# Designing a minibinder against Thioalkalivibrio thioredoxin

The target is thioredoxin from Thioalkalivibrio.

Target sequence: MSQSSSADKPGASGDLPALDAGGFHHRLQEVPGAAVVLFTRRGCSACHAMGDALRRWQVEGDAPALFCVDAEVDTALVREFEVFHLPALFVFVDGEYHGPLQTPPRVPLLRQALQARLRLPPEEAP

Starting binder sequence: QLSDETLRYLAEEIIGYFKGYVEIVGIEAVPEENIAVVRVRDPSGDYGYDIYEFDENGELLFWGIVLLPDVAPLDSDRAREIAEEFRRRMRQ

A model of the two together, with the target as the first chain:
Amino acid sequence: MSQSSSADKPGASGDLPALDAGGFHHRLQEVPGAAVVLFTRRGCSACHAMGDALRRWQVEGDAPALFCVDAEVDTALVREFEVFHLPALFVFVDGEYHGPLQTPPRVPLLRQALQARLRLPPEEAP
Amino acid sequence: QLSDETLRYLAEEIIGYFKGYVEIVGIEAVPEENIAVVRVRDPSGDYGYDIYEFDENGELLFWGIVLLPDVAPLDSDRAREIAEEFRRRMRQ
Repeated sequence: MSQSSSADKPGASGDLPALDAGGFHHRLQEVPGAAVVLFTRRGCSACHAMGDALRRWQVEGDAPALFCVDAEVDTALVREFEVFHLPALFVFVDGEYHGPLQTPPRVPLLRQALQARLRLPPEEAP
Repeated sequence: QLSDETLRYLAEEIIGYFKGYVEIVGIEAVPEENIAVVRVRDPSGDYGYDIYEFDENGELLFWGIVLLPDVAPLDSDRAREIAEEFRRRMRQ
């Protein structure tokens, strides 16, 4: 119980704050500007690589707000966003769905992909 | 179409760059799809399939997994099945 709501709670991607179906939309509404959500699981090397790239991006200082979702646990979120591959990255702007990112797990490509996505209009959520 | 040897090399280069996250326990190339499938084990002992898709020039188009019900050991037939499922879900 004492660890379920802590910022240190392990998500599927280590130190990134974890979101679950109960708090997902509420938490994102609290984030001004861009947020990127990583859907991830154990047993997925690309997921681990993407998580590591996102954490490195945080260290570089220009990352958006970053969150993760455990795709093995939060099946309601997986269905809501029609996630069929992992890792999956979704951009939210001021709490509203903006669209997916498709990129290899490297900080320069993540930065470029986010800027490109932000220049496009928001897509309808799946 | 990239060769079997080239696909294996490219996938190993990419996953080796991120060495330490997972252990490689099997690799199968699917040249007809320009895909390599890699079976991996994470530090928790859980298995997964990484899928690497390349264009005709060897540039990475996709790295990740398609959500599948099982992660049995690889052989060439299994890798082909995985690549076909990837195509069904990702293109069209």

All structures and binding effects here are computed predictions, which only experiments could confirm.

## The binder's loops and strand 4

Problem 1. In the starting binder, F18 rests on target A49, R89 on target F84 and M90 on target H85, while G64 grazes target A46, L86 and P87. Does F18Y/G64W/R89W/M90V favour or disfavour binding?

Solution. It is predicted to disfavour binding strongly. No reliable complex emerges. Tryptophan may not fit where glycine sat against the target, but the four substitutions cannot be judged separately.

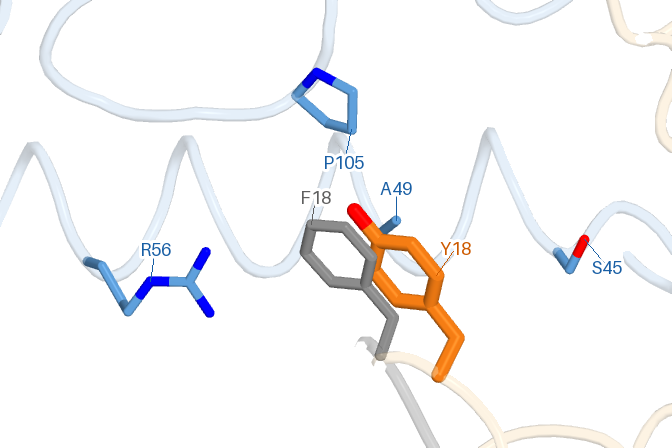
F18Y overlaid on the earlier pose near target S45, A49, R56 and P105, with the old side chain gray, the new one orange and target residues blue. The close-ups each come from a single predicted structure, whose polar contacts are dashed; the text goes by what most predictions agree on, which may be fewer bonds.

Problem 2. Binder F18 contacts target A49, and binder F62 lies against target H85. In which direction does F18L/F62Q shift affinity?

Solution. Downward; predicted affinity drops sharply. The binder has no convincing placement, perhaps because one or both aromatic rings help to seat it.

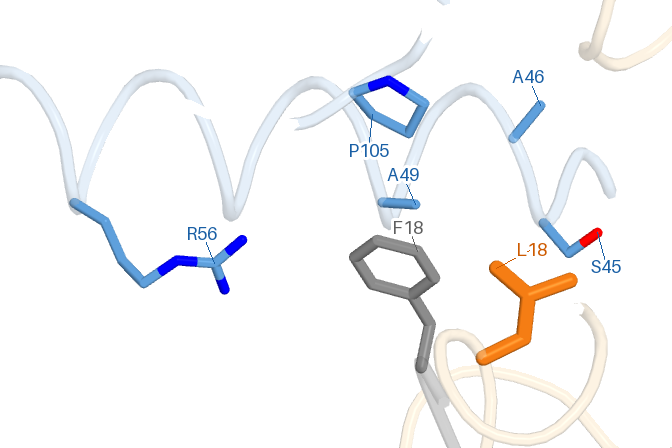
F18L overlaid on the earlier pose, with target S45, A46, A49, R56 and P105.

Problem 3. Binder V22 brushes target S45. Binder L67 nestles against target V83, F84 and L86, making a backbone hydrogen bond with F84. Does V22L/L67H affect binding?

Solution. It seems to: modelled binding weakens greatly, and the pose becomes uncertain. A polar histidine plausibly suits that hydrophobic patch less well than leucine does.

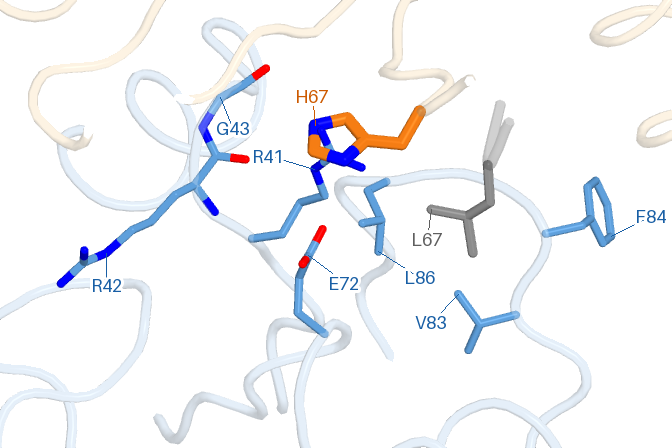
L67H overlaid on the earlier pose, with target residues including V83, F84 and L86.

## Around target R41, F84 and H85

Problem 4. Neither binder G20, in a loop, nor D46, on strand 3, touches the target consistently. Is G20D/D46R an upgrade over the running best, still the starting design?

Solution. Yes, it is a large predicted upgrade, and both substitutions are carried forward. Binder R46 forms a salt bridge with target E72, hydrogen-bonds to the backbone of target R42 and lies along target R41 despite their like charges. Binder D20 finds no steady partner, so the arginine is the likelier cause, though it is not tested alone.

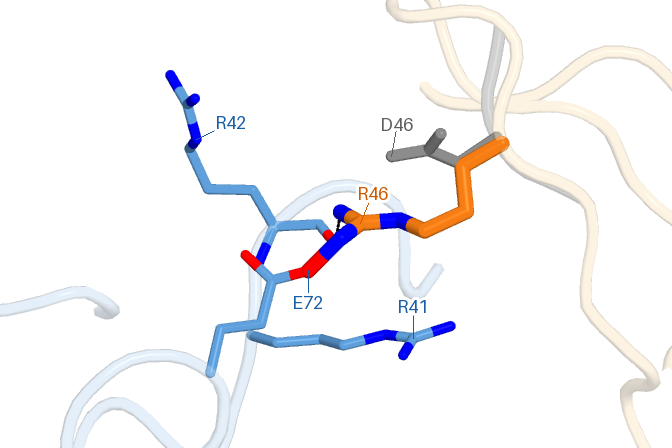
D46R with target R41, R42 and E72, the old binder overlaid on the new pose.

Problem 5. Binder F62 meets target H85, and G64 skims target A46, L86 and P87. Binder I65 contacts target R41, C44 and L86, and L67 covers target V83, F84 and L86. What outcome is expected from F62S/G64V/I65F/L67Y?

Solution. Binding is expected to be severely impaired. No dependable pose is found. The larger side chains may disrupt the backbone hydrogen bonds from binder positions 65 and 67 to target L86 and F84.

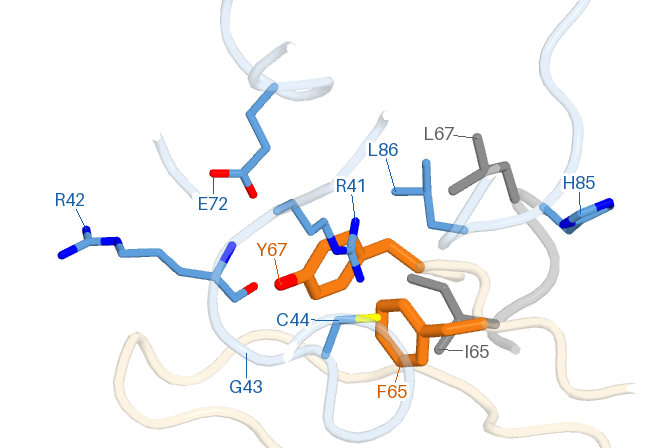
I65F/L67Y overlaid on the earlier pose, with target residues including R41, C44, H85 and L86.

Problem 6. In the running best, Y47 grazes target R41 and M90, on helix 2, leans on target F84. Does Y47W/M90F favour or disfavour binding?

Solution. It strongly disfavours binding in the prediction. Binder W47 has no stable contact, while F90 reaches both target F84 and H85. These contacts do not explain so large a loss.

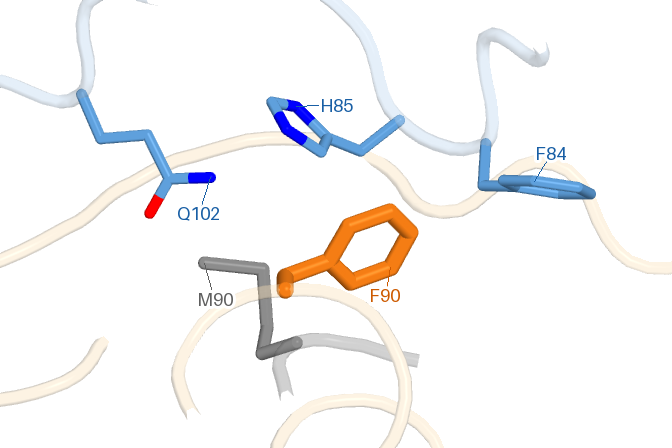
M90F with target F84, H85 and Q102.

Problem 7. Binder R46 engages target R41, R42 and E72, and binder L60 just reaches target P104. Which way does R46H/L60D move affinity?

Solution. Downward; computed affinity falls steeply, with no trustworthy pose. Histidine is shorter than arginine and mostly neutral, so it probably cannot keep the salt bridge to target E72.

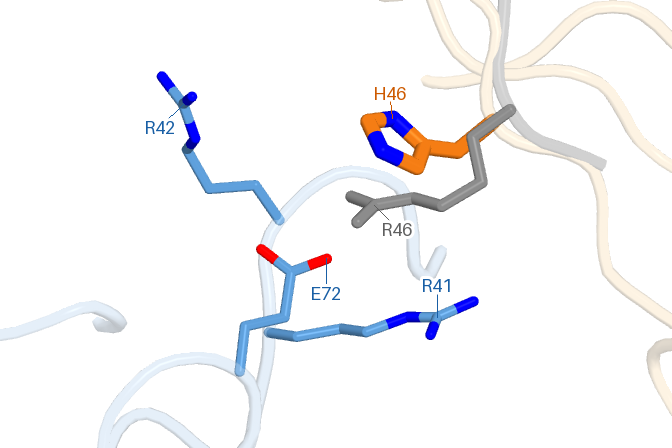
R46H overlaid on the earlier pose, with target R41, R42 and E72.

Problem 8. Binder D42, on strand 2, sits against target G43, and binder F62 against target H85. Does D42L/F62L affect binding?

Solution. It seems to: predicted binding is much weaker. The binder adopts a different pose, with its L42 on target E82 and F84 and its L62 lacking a steady partner. Losing the ring while adding a hydrophobic group elsewhere may undermine the original arrangement.

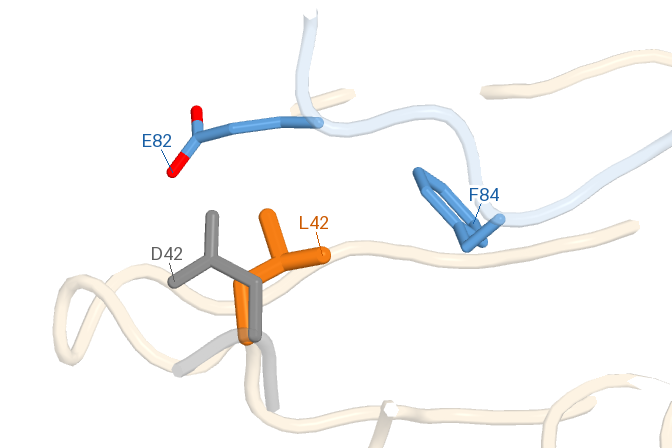
D42L with target E82 and F84, the old binder overlaid on the new pose.

## The target helix around S45 and A49

Problem 9. Binder F18 spans target S45, H48 and A49, while binder R46 pairs with target E72 and touches R41 and R42. Is F18I/R46F an upgrade over the running best?

Solution. No, it is a predicted downgrade. Binder I18 keeps only target S45, and F46 rests on target R42 with no salt bridge. Binder Y21, V22 and D42 gain contacts with target D52, S45 and R42 respectively, apparently too little to compensate.

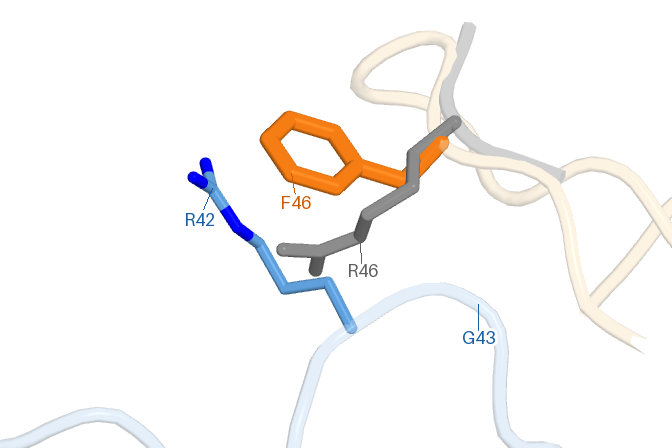
R46F with target R42 and G43, the old binder overlaid on the new pose.

Problem 10. Binder F18 covers target S45, H48 and A49. Lighter contacts join binder Y47 to target R41, D50 to target S45, and V66 to target F84 and H85. What outcome is expected from F18K/Y47L/D50S/V66Y?

Solution. Binding is expected to be far poorer than in the running best. The binder cannot be placed with confidence. Lysine may be a poor replacement for a ring on the target helix, and the strand substitutions could disturb the binder's own sheet.

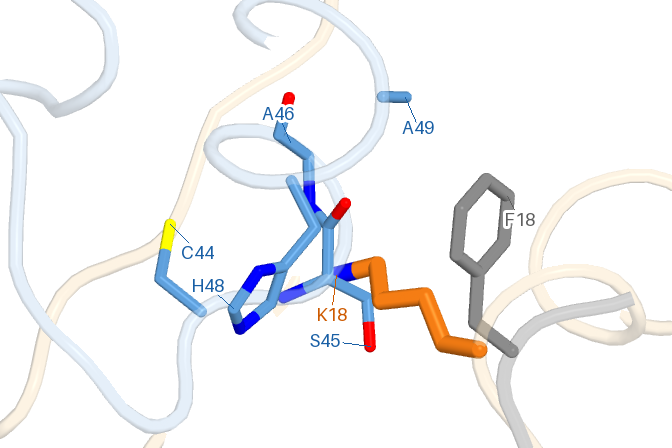
F18K overlaid on the earlier pose, with target C44, S45, A46, H48 and A49.

## The backbone pairing at target L86 and nearby charges

Problem 11. Binder F18 lies on the target helix, and L61 brushes target P104. Binder I65 touches target R41, C44 and L86, and L67 touches target V83, F84 and L86. Does F18N/L61I/I65V/L67G favour or disfavour binding?

Solution. It is computed to disfavour binding heavily. Binder V65 and G67 keep their backbone hydrogen bonds but lose the side-chain packing, while N18 and I61 only skim the target. Backbone pairing alone appears insufficient.

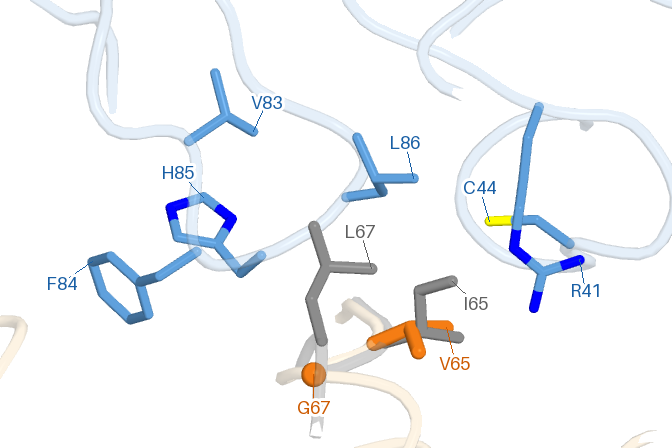
I65V/L67G with target R41, C44, V83, F84, H85 and L86.

Problem 12. Binder I65 sits against target R41, C44 and L86, whereas binder A72, in a loop, has no regular contact. In which direction does I65E/A72P shift affinity?

Solution. Upward; predicted affinity rises, and this becomes the running best. Binder E65 keeps the backbone bond to target L86 and forms a salt bridge with target R41. Binder D42 now bridges to that arginine too, L67 adds target H85, and P72 has no steady contact. Complementing the arginine's charge probably outweighs the lost packing, although the proline may also contribute.

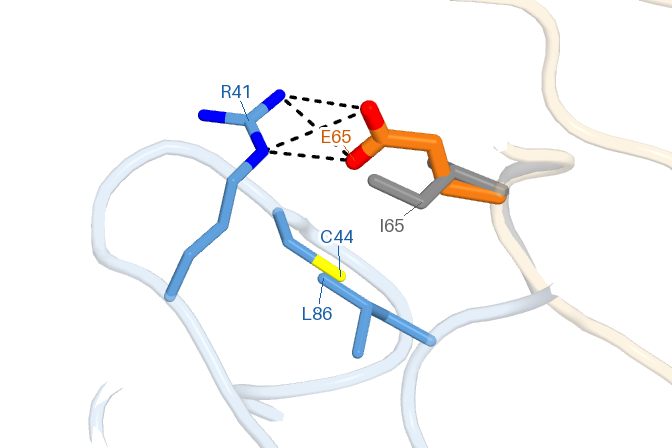
I65E with target R41, C44 and L86.

Problem 13. Binder G26 and S44 have no steady partners, R46 engages target R41 and E72, and M90 touches target F84 and Q102. Does G26A/S44N/R46D/M90F affect binding?

Solution. It seems to: modelled binding weakens. Binder A26 and D46 make no lasting contact, N44 grazes target E72, and F90 adds target H85. The lost salt bridge is a plausible cause, though M90F also features in the loss in round 6.

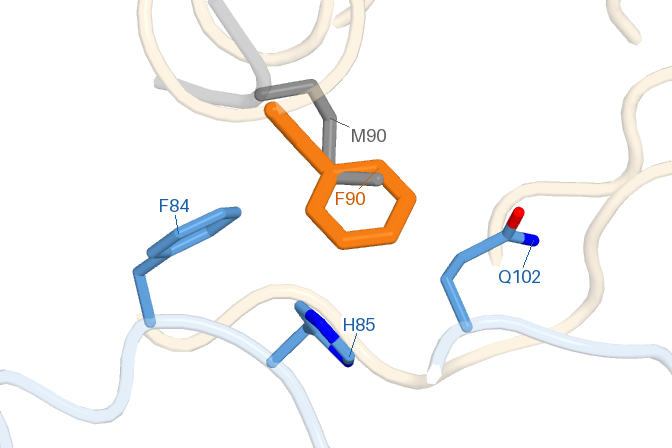
M90F with target F84, H85 and Q102.

Problem 14. Binder F18 touches target S45 and A49, and R89 touches target F84. Binder R46 and E65 form salt bridges with target E72 and R41 respectively. Is F18Y/R46E/E65L/R89K an upgrade?

Solution. No, it is a computed downgrade. Binder E46 puts a negative charge beside target E72. Binder L65 lies against target R41 and C44, but both salt bridges to R41 disappear. Since binder Y18 and K89 retain their predecessors' contacts, poorer charge matching is the likely reason.

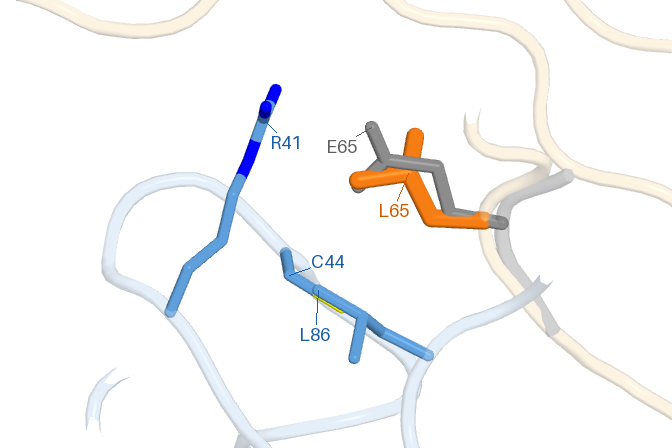
E65L with target R41, C44 and L86.

## The rim of the interface

Problem 15. Binder loop residues K19 and P43 have no steady contacts, V66 skims target F84 and H85, and R89 rests on target F84. What outcome is expected from K19P/P43I/V66M/R89K?

Solution. Binding is expected to improve, and all four substitutions join the running best. Binder M66 and K89 touch the same residues as before, while P19 and I43 gain no partners. The contacts leave this gain unexplained.

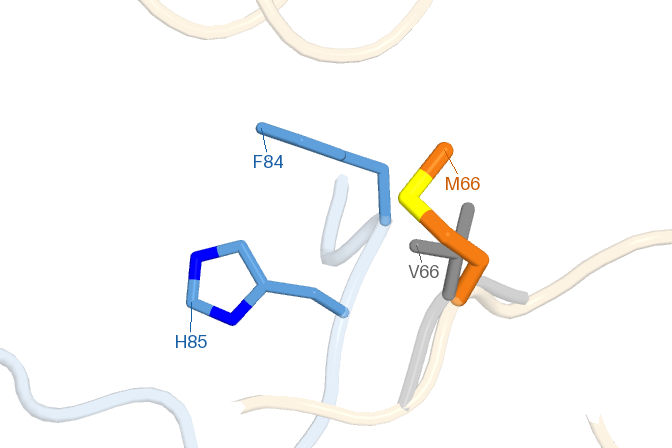
V66M with target F84 and H85.

Problem 16. Binder Y21 lies on target H48, and D42 pairs with target R41 and touches G43. Binder M66 brushes target F84 and H85, and M90 meets target F84 and Q102. Does Y21T/D42Y/M66K/M90N favour or disfavour binding?

Solution. It is predicted to disfavour binding greatly. Binder T21 and N90 lose steady contact, and Y42 merely grazes target G43. Target H85 now meets binder K66 and F86 instead of F62 and L67. Losing a salt bridge along with so much packing probably accounts for the drop.

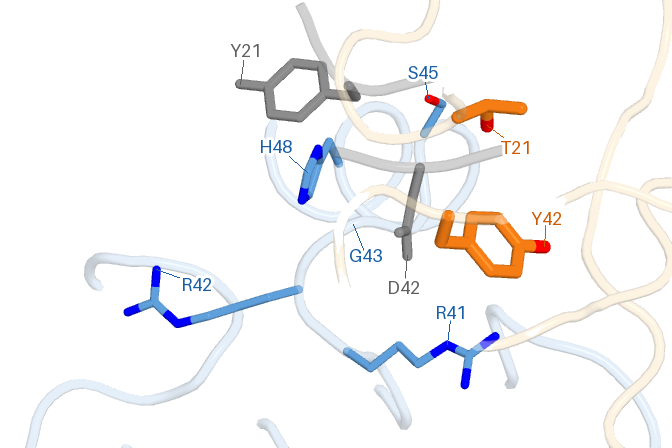
D42Y/Y21T with target R41, R42, G43, S45 and H48.

## The whole interface

The best design comes from round 15 and carries K19P/G20D/P43I/D46R/I65E/V66M/A72P/R89K. It is predicted to bind far better than the start, with a confidently modelled interface.

Final binder sequence: QLSDETLRYLAEEIIGYFPDYVEIVGIEAVPEENIAVVRVRDISGRYGYDIYEFDENGELLFWGEMLLPDVPPLDSDRAREIAEEFRRKMRQ

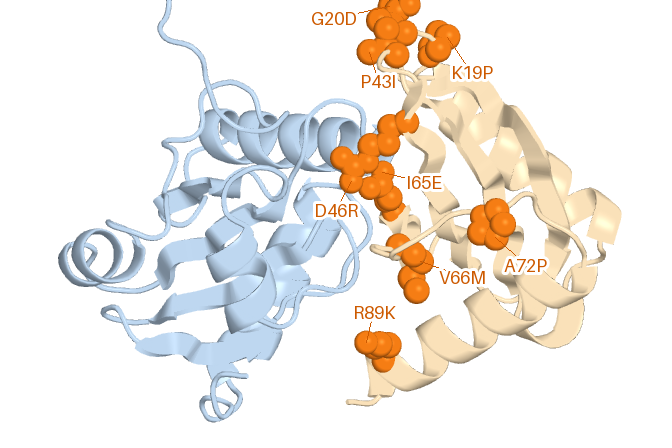
The final complex, with the target pale blue, the binder pale orange and side chains that differ from the start as orange spheres.

The predictions favour a binder whose positions 65 and 67 pair, backbone to backbone, with target L86 and F84, with leucine at 67 covering the hydrophobic patch there. Beside this they favour matched charges: arginine at binder 46 for target E72, and acidic residues at binder 42 and 65 for target R41.

Aromatic side chains carry much of the rest, with binder F18, Y21 and the never-varied W63 on the target helix, and F62 on target H85. Binder K89 and M90 lay flexible chains against target F84.

The predictions count against acids at binder 46, losing the rings at 18 or 62, bulk at 64, histidine, tyrosine or glycine at 67, and replacing methionine at 90. Every round changes several residues together, so each of these preferences remains an inference.